# Mutations in a minibinder against replication protein P

The target was replication protein P from Gammaproteobacteria.

Target sequence: MQNRDGEALSRMSGYEHQYTNNDNVVNMSAERLVDALFKQLKQLFPAAVVTNLKTPEQEVAAKQQWIAAFAEGGIRTREQVSAGMRHARASDSPFWPSPGQFIKWCKD

Starting binder sequence: NKIKKLIEKVLKLLLKLYNFMNDNRPSNSAKAKRVRDRIRKKILKLLKKVDGKLYKKFKKLFKKMRKDPGGSFKKIMRIFRKYYRALLKAYEKQ

Co-folded model of the target and the binder:
Amino acid sequence: MQNRDGEALSRMSGYEHQYTNNDNVVNMSAERLVDALFKQLKQLFPAAVVTNLKTPEQEVAAKQQWIAAFAEGGIRTREQVSAGMRHARASDSPFWPSPGQFIKWCKD
Amino acid sequence: NKIKKLIEKVLKLLLKLYNFMNDNRPSNSAKAKRVRDRIRKKILKLLKKVDGKLYKKFKKLFKKMRKDPGGSFKKIMRIFRKYYRALLKAYEKQ
Repeated sequence: MQNRDGEALSRMSGYEHQYTNNDNVVNMSAERLVDALFKQLKQLFPAAVVTNLKTPEQEVAAKQQWIAAFAEGGIRTREQVSAGMRHARASDSPFWPSPGQFIKWCKD
Repeated sequence: NKIKKLIEKVLKLLLKLYNFMNDNRPSNSAKAKRVRDRIRKKILKLLKKVDGKLYKKFKKLFKKMRKDPGGSFKKIMRIFRKYYRALLKAYEKQ
């Protein structure tokens, strides 16, 4: 029990803590934030996996755009992203949100 | 297998149309109308092969969108999303 769950959590926690003290921390934290967000958004908007995020190349490109959009839009904290996720769960749309739409949700 | 790939292509075209309408909503330019009509024709051609009920529903919806693209946009987009969900469900059953 402990080793299985603890190993997965330890890897995620280790990556975040290892990168907290320099300029790379922001980029690595943003990448992990966007990675976690995409996992959650795929649960809410499953059509994306067969349309706009079908290939690994499409997903990598989308993540890069979202990281840039978050930097430009001032999204830096888990609390902001949690606010966005609350709106995403309340959405009646089957379509994957644009970065701009999600950022609006984060700031609402 | 073949049906699943056809539905997948329709899902992609519907996403393209949806994004175009949200980005250019509602444009009455001749160019924008021509782009929307081309995408809609491709959607209906493929959908007729895959799901006769959804073909009829989208055909009626597209006709309504052409007659009044701005006046009922919110309602039209809600129905568009509903039919998209139905097609996604059909895809998942393949």

All structures were modelled, so every effect on binding described here is a prediction rather than a measurement.

## 1. F80I, R81M, Y84T, L88K

Combining F80I, R81M, Y84T and L88K was predicted to weaken binding greatly, so the starting design remained the current lead. On binder helix 4, Phe80, Arg81 and Tyr84 had gathered around target Phe95, Arg81 had formed a salt bridge with target Asp92, and Tyr84 and Leu88 had covered target Ala47. The candidate could not be placed reliably, leaving the responsible mutation unknown.

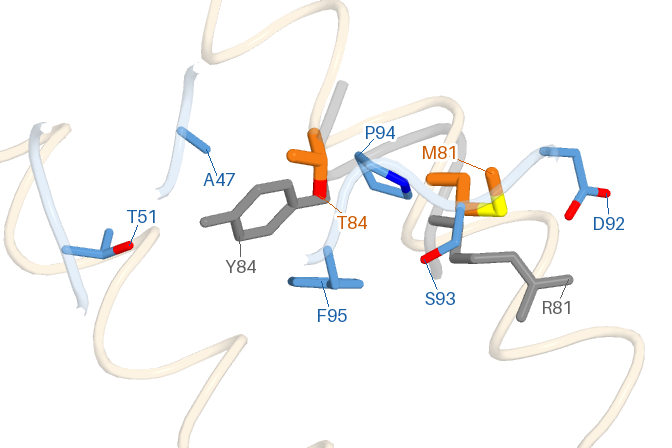
R81M and Y84T overlaid on the earlier pose near target Ala47, Asp92 and Phe95, with old side chains gray, new ones orange and target residues blue. Dashes in these pictures mark polar contacts in a single prediction; the text goes by what most predictions agree on, which may be fewer bonds.

## 2. L11M, K12A, R78K, R81N

The candidate carrying L11M, K12A, R78K and R81N ranked far better and became the current lead. On helix 1, Met11 rested against target Ala47 and Val50, whereas Leu11 had only grazed the target. Ala12 gave up most contact with target Thr51 but removed a positive charge near target Lys54. On helix 4, Lys78 brushed target Asp92, while Asn81 lost the salt bridge and kept only target Pro94. Better packing and reduced repulsion may have contributed, although neither was isolated.

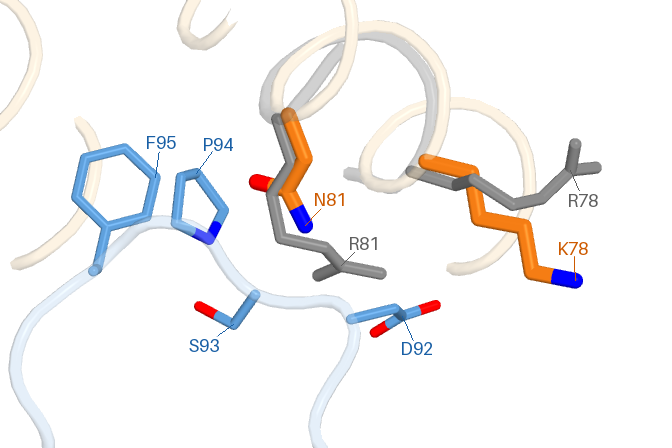
R81N and R78K beside target Asp92, Ser93, Pro94 and Phe95.

## 3. Y84L, R85Q

Y84L with R85Q came out far behind the current lead in the prediction. Binder Tyr84 had spanned target Ala47, Pro94 and Phe95, and Arg85 had hydrogen-bonded to the backbone of target Asp92. The shorter glutamine might have missed that backbone, but no dependable complex emerged to show this.

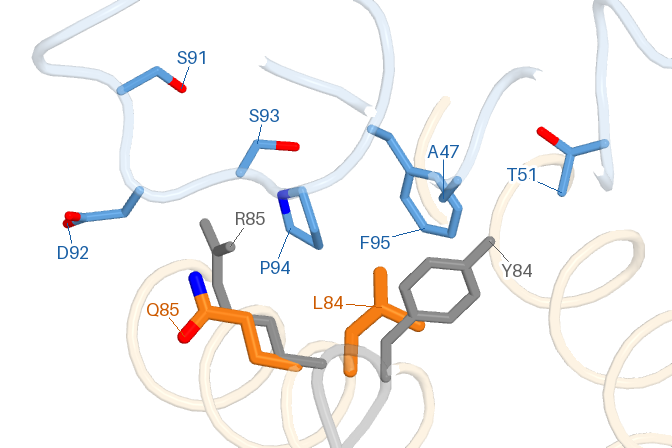
Y84L and R85Q near target Ala47, Asp92, Pro94 and Phe95.

## 4. E8N, K78L, N81L, Y91E

Together, E8N, K78L, N81L and Y91E were predicted to be strongly deleterious. Binder Glu8 had paired with target Lys54 and, like Tyr91, touched target Val50, while Lys78 and Asn81 had bordered target Asp92 and Pro94, respectively. The new geometry was uncertain, but losing a salt bridge and bringing a carboxylate toward valine were plausible costs.

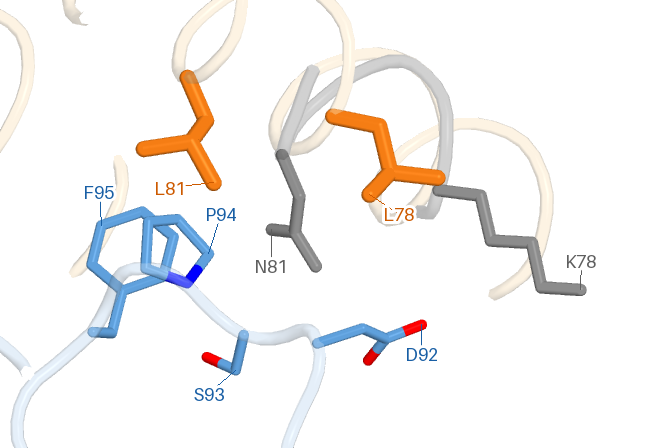
N81L and K78L superimposed on the earlier pose beside target Asp92 and Pro94.

## 5. A12P, L88I

Pairing A12P with L88I ranked far worse than the current lead. Binder Ala12 had lightly touched target Thr51, and Leu88 had lain against target Ala47. No trustworthy arrangement was found for the candidate. Proline, which lacks a backbone amide hydrogen, may have disrupted helix 1.

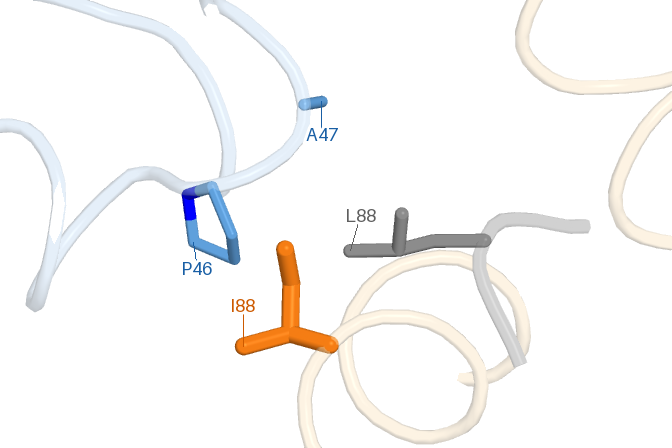
L88I laid over the earlier pose near target Pro46 and Ala47.

## 6. Y18L, K78E, L88E, Y91W

Y18L, K78E, L88E and Y91W were jointly predicted to weaken binding sharply. Binder Tyr18, Leu88 and Tyr91 had met target Phe95, Ala47 and Val50, respectively. Their replacements could not be located with confidence. The glutamates may have been poorly suited to their surroundings, with Glu78 near acidic target Asp92 and Glu88 facing a nonpolar surface.

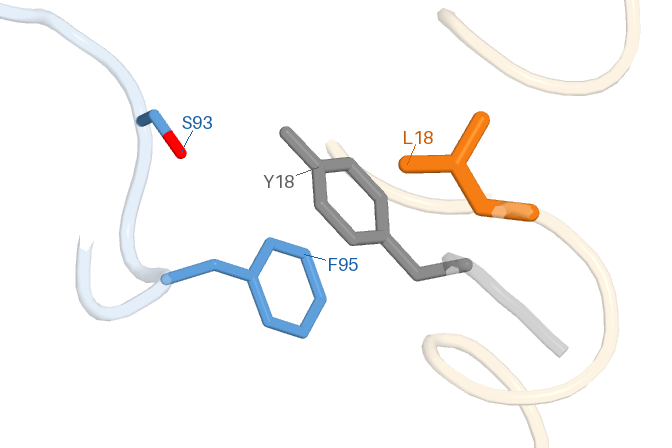
Y18L overlaid on the earlier pose with target Ser93 and Phe95.

## 7. A12Q, K78R, N81V, R85K

The candidate with A12Q, K78R, N81V and R85K came out behind in the prediction and was not retained. Binder Gln12 gained a hydrogen bond to the backbone of target Val50, and Val81 added packing against target Phe95. Lys85 kept the backbone bond to target Asp92 and added a salt bridge, while Arg78 made no stable contact. These apparent gains did not explain the poorer ranking.

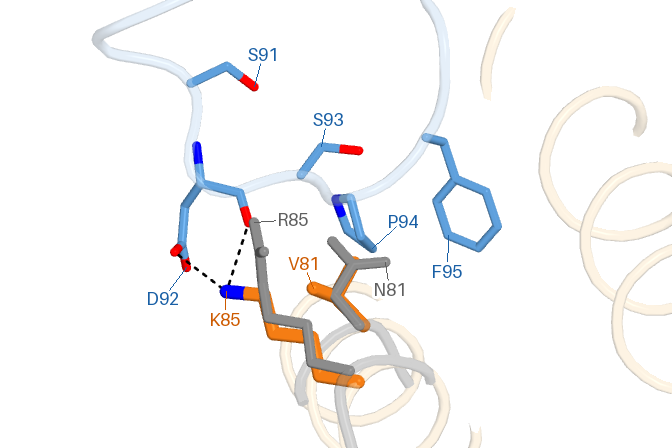
R85K and N81V alongside target Asp92, Pro94 and Phe95.

## 8. N81F, R85F

N81F and R85F together ranked much worse. Both original helix 4 residues had leaned on target Pro94, with Arg85 also bonding to the backbone of target Asp92. Phenylalanine side chains cannot donate that hydrogen bond and might have crowded the loop, although the binding mode was unresolved.

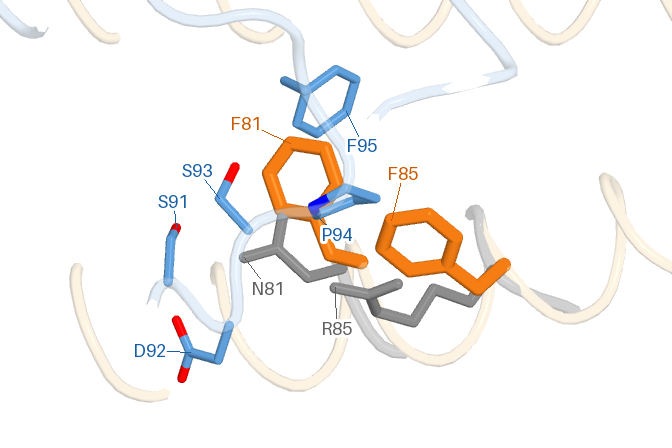
N81F and R85F placed on the earlier pose beside target Asp92 and Pro94.

## 9. R85K, L88K

R85K plus L88K was predicted to be highly deleterious. Binder Arg85 had engaged target Asp92 and Pro94, and Leu88 had covered target Ala47, but this candidate found no convincing fit. Because Lys85 had preserved its contacts in candidate 7, a charge at the nonpolar site of position 88 seemed the likelier cause.

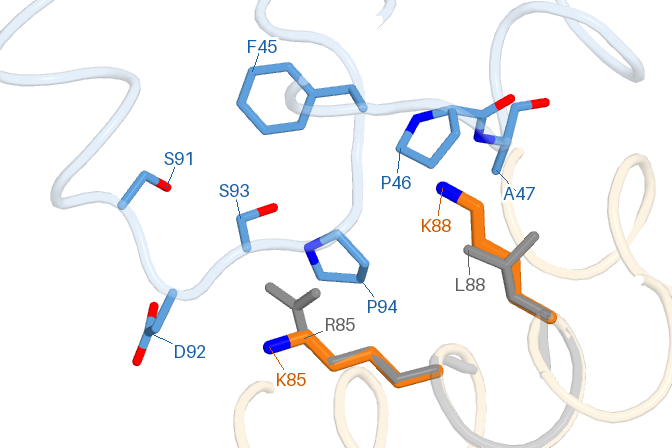
R85K and L88K superimposed on the earlier pose near target Ala47, Asp92 and Pro94.

## 10. L15E, Y18M, R85M, L88R

With L15E, Y18M, R85M and L88R, the binder fell far behind in the prediction. Its Leu15 and Tyr18 had flanked target Phe95 from helix 1, while Arg85 and Leu88 had held target Asp92 and Ala47. The new contacts were indeterminate. Charging nonpolar packing sites and removing a hydrogen-bond donor could each have been costly.

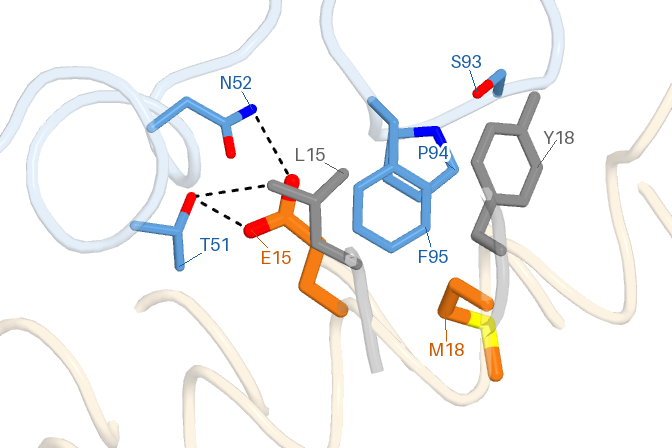
L15E and Y18M near target Asn52, Ser93 and Phe95.

## 11. Y18I, K78N, Y84M, L88M

The set Y18I, K78N, Y84M and L88M ranked far worse. Both binder tyrosines had contacted target Phe95, Leu88 had met target Ala47, and Lys78 had been peripheral. Loss of aromatic packing at position 18 was one possible reason, but the modelled complex was too uncertain to interpret.

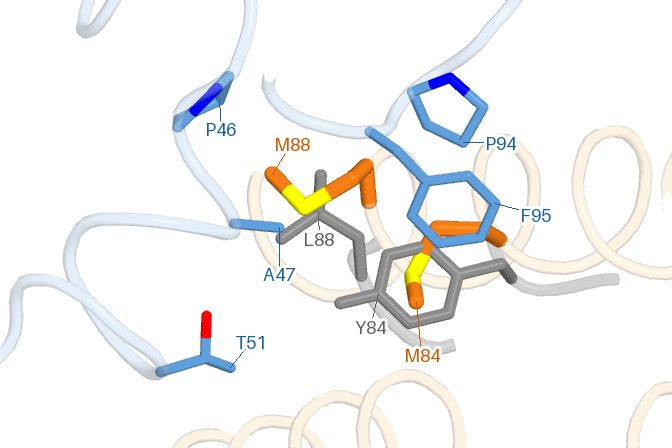
Y84M and L88M with target Ala47, Pro94 and Phe95.

## 12. L15Q, N81S, L88I, Y91R

Introducing L15Q, N81S, L88I and Y91R was predicted to weaken binding severely. Binder Leu15 had sat against target Asn52 and Phe95, while Asn81, Leu88 and Tyr91 had touched target Pro94, Ala47 and Val50, respectively. Arginine may have been a poor partner for that valine, though no reliable placement was available to check this.

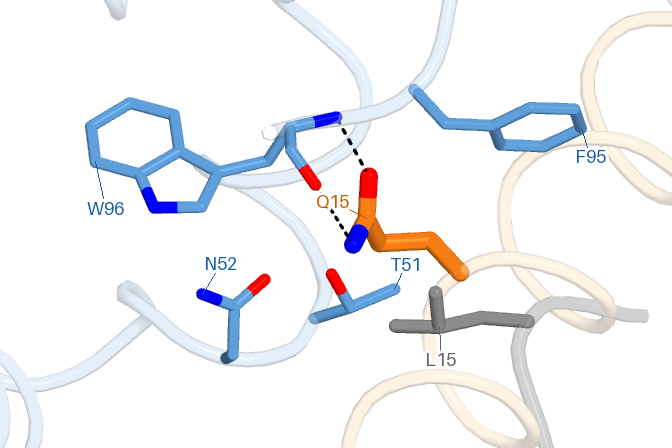
L15Q beside target Asn52, Phe95 and Trp96.

## 13. N22Q, Y84G, L88I

N22Q, Y84G and L88I together came out ahead in the prediction and were carried into the current lead. On helix 1, the longer Gln22 formed a hydrogen bond with target Gln101, where Asn22 had lacked a steady partner. Gly84 surrendered most of the tyrosine's packing, while Ile88 kept target Ala47 and added Pro94. Binder Met11 exchanged target Val50 for Thr51, Ala12 also settled against Thr51, and binder Leu14 reached target Phe95. Removing the ring may have let the helices reseat in this combination, but no single mutation could be credited.

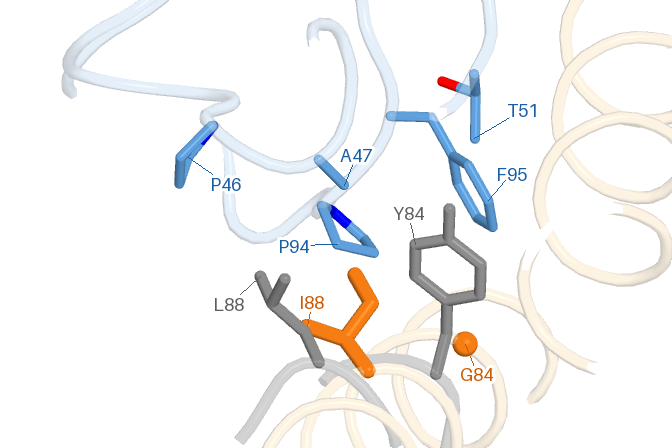
Y84G and L88I near target Ala47, Pro94 and Phe95.

## 14. E8M, L15A, R85I

The combination of E8M, L15A and R85I was predicted to be very deleterious relative to the current lead. Binder Glu8 had formed the salt bridge to target Lys54, Leu15 had contacted target Asn52, Phe95 and Trp96, and Arg85 had bonded to target Asp92. The replacements lacked the corresponding charge, reach and donor group, which may explain why no well-defined complex appeared.

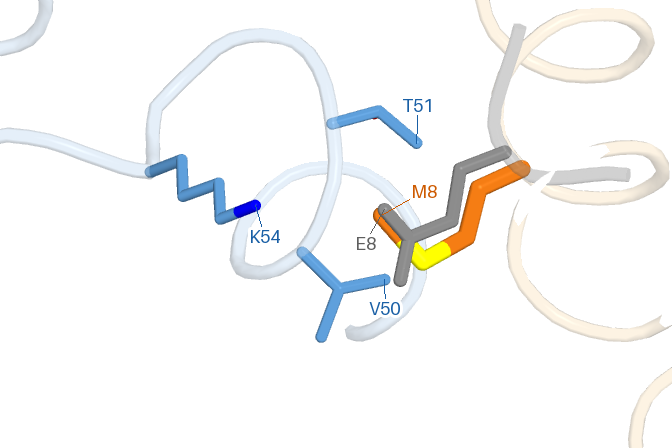
E8M beside target Val50, Thr51 and Lys54.

## 15. L15F, F80W

L15F with F80W ranked far worse. Binder Leu15 and Phe80 had approached target Phe95 from helices 1 and 4. Enlarging both may have left too little room for that ring, although the candidate's position on the target remained unclear.

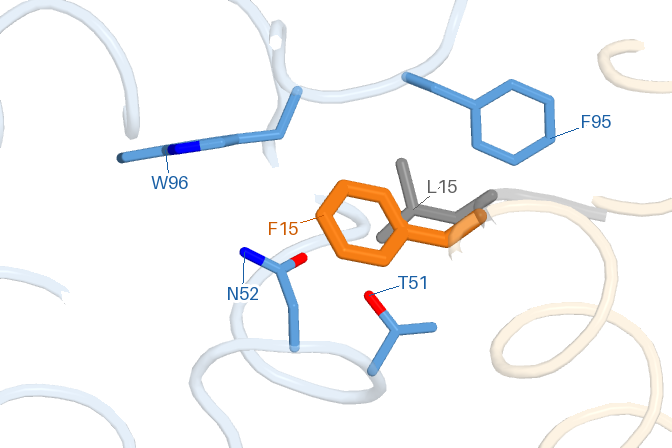
L15F among target Asn52, Phe95 and Trp96.

## 16. L14S, L15N

L14S with L15N was predicted to strengthen binding, and both mutations were kept. These helix 1 positions stayed in contact with target Phe95, while Asn15 traded packing against target Asn52 and Trp96 for a hydrogen bond to the Trp96 backbone. Binder Asn19 also bonded to that backbone, and Asn81 to target Ser93. In exchange, binder Tyr18 lost its bond to Ser93, and Glu8 its contact with target Val50. A short amide may have suited the loop's exposed backbone, although L15N was never tested alone.

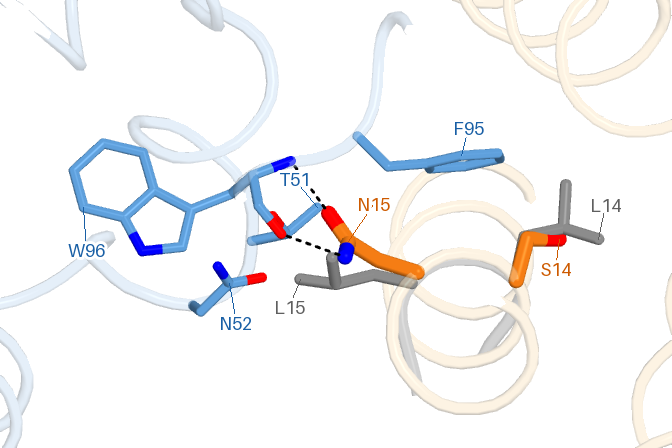
L15N and L14S near target Asn52, Phe95 and Trp96.

## The resulting design and the target's preferences

Candidate 16 was the best overall and ranked far better than the start. It carried L11M, K12A, L14S, L15N, N22Q, R78K, R81N, Y84G and L88I, and its interface was modelled with confidence.

Final binder sequence: NKIKKLIEKVMALSNKLYNFMQDNRPSNSAKAKRVRDRIRKKILKLLKKVDGKLYKKFKKLFKKMRKDPGGSFKKIMKIFNKYGRALIKAYEKQ

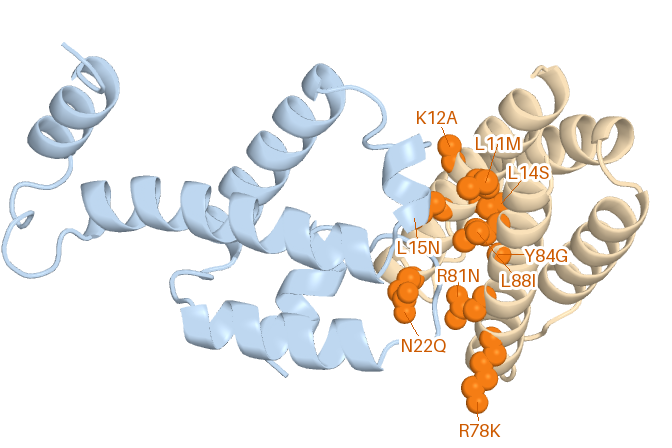
The whole final complex, with the target pale blue, the binder pale orange and side chains differing from the start shown as orange spheres.

The predictions favored a binder that surrounded target Phe95 with aromatic Tyr18 and Phe80 and compact Ser14 and Asn15. Around this center, polar side chains supplied hydrogen bonds: Asn15 and Asn19 to the backbone of target Trp96, Gln22 to target Gln101, Asp23 to target Ser98, Asn81 to target Ser93, and Arg85 to the backbone of target Asp92. The target patch of Ala47, Val50 and Thr51 was matched by hydrophobic Met11, Ala12, Ile88 and Tyr91, with acidic Glu8 facing target Lys54.

The predictions disfavored candidates that put a charge at binder position 88, proline at 12 or extra bulk at 15 and 80, as well as all those replacing Glu8, Tyr18, Arg85 or Tyr91. Tyr84 and Leu15 were replaceable, but only glycine and asparagine, respectively, appeared in improved candidates. Because mutations always came in groups, these preferences applied most securely to the combinations tested.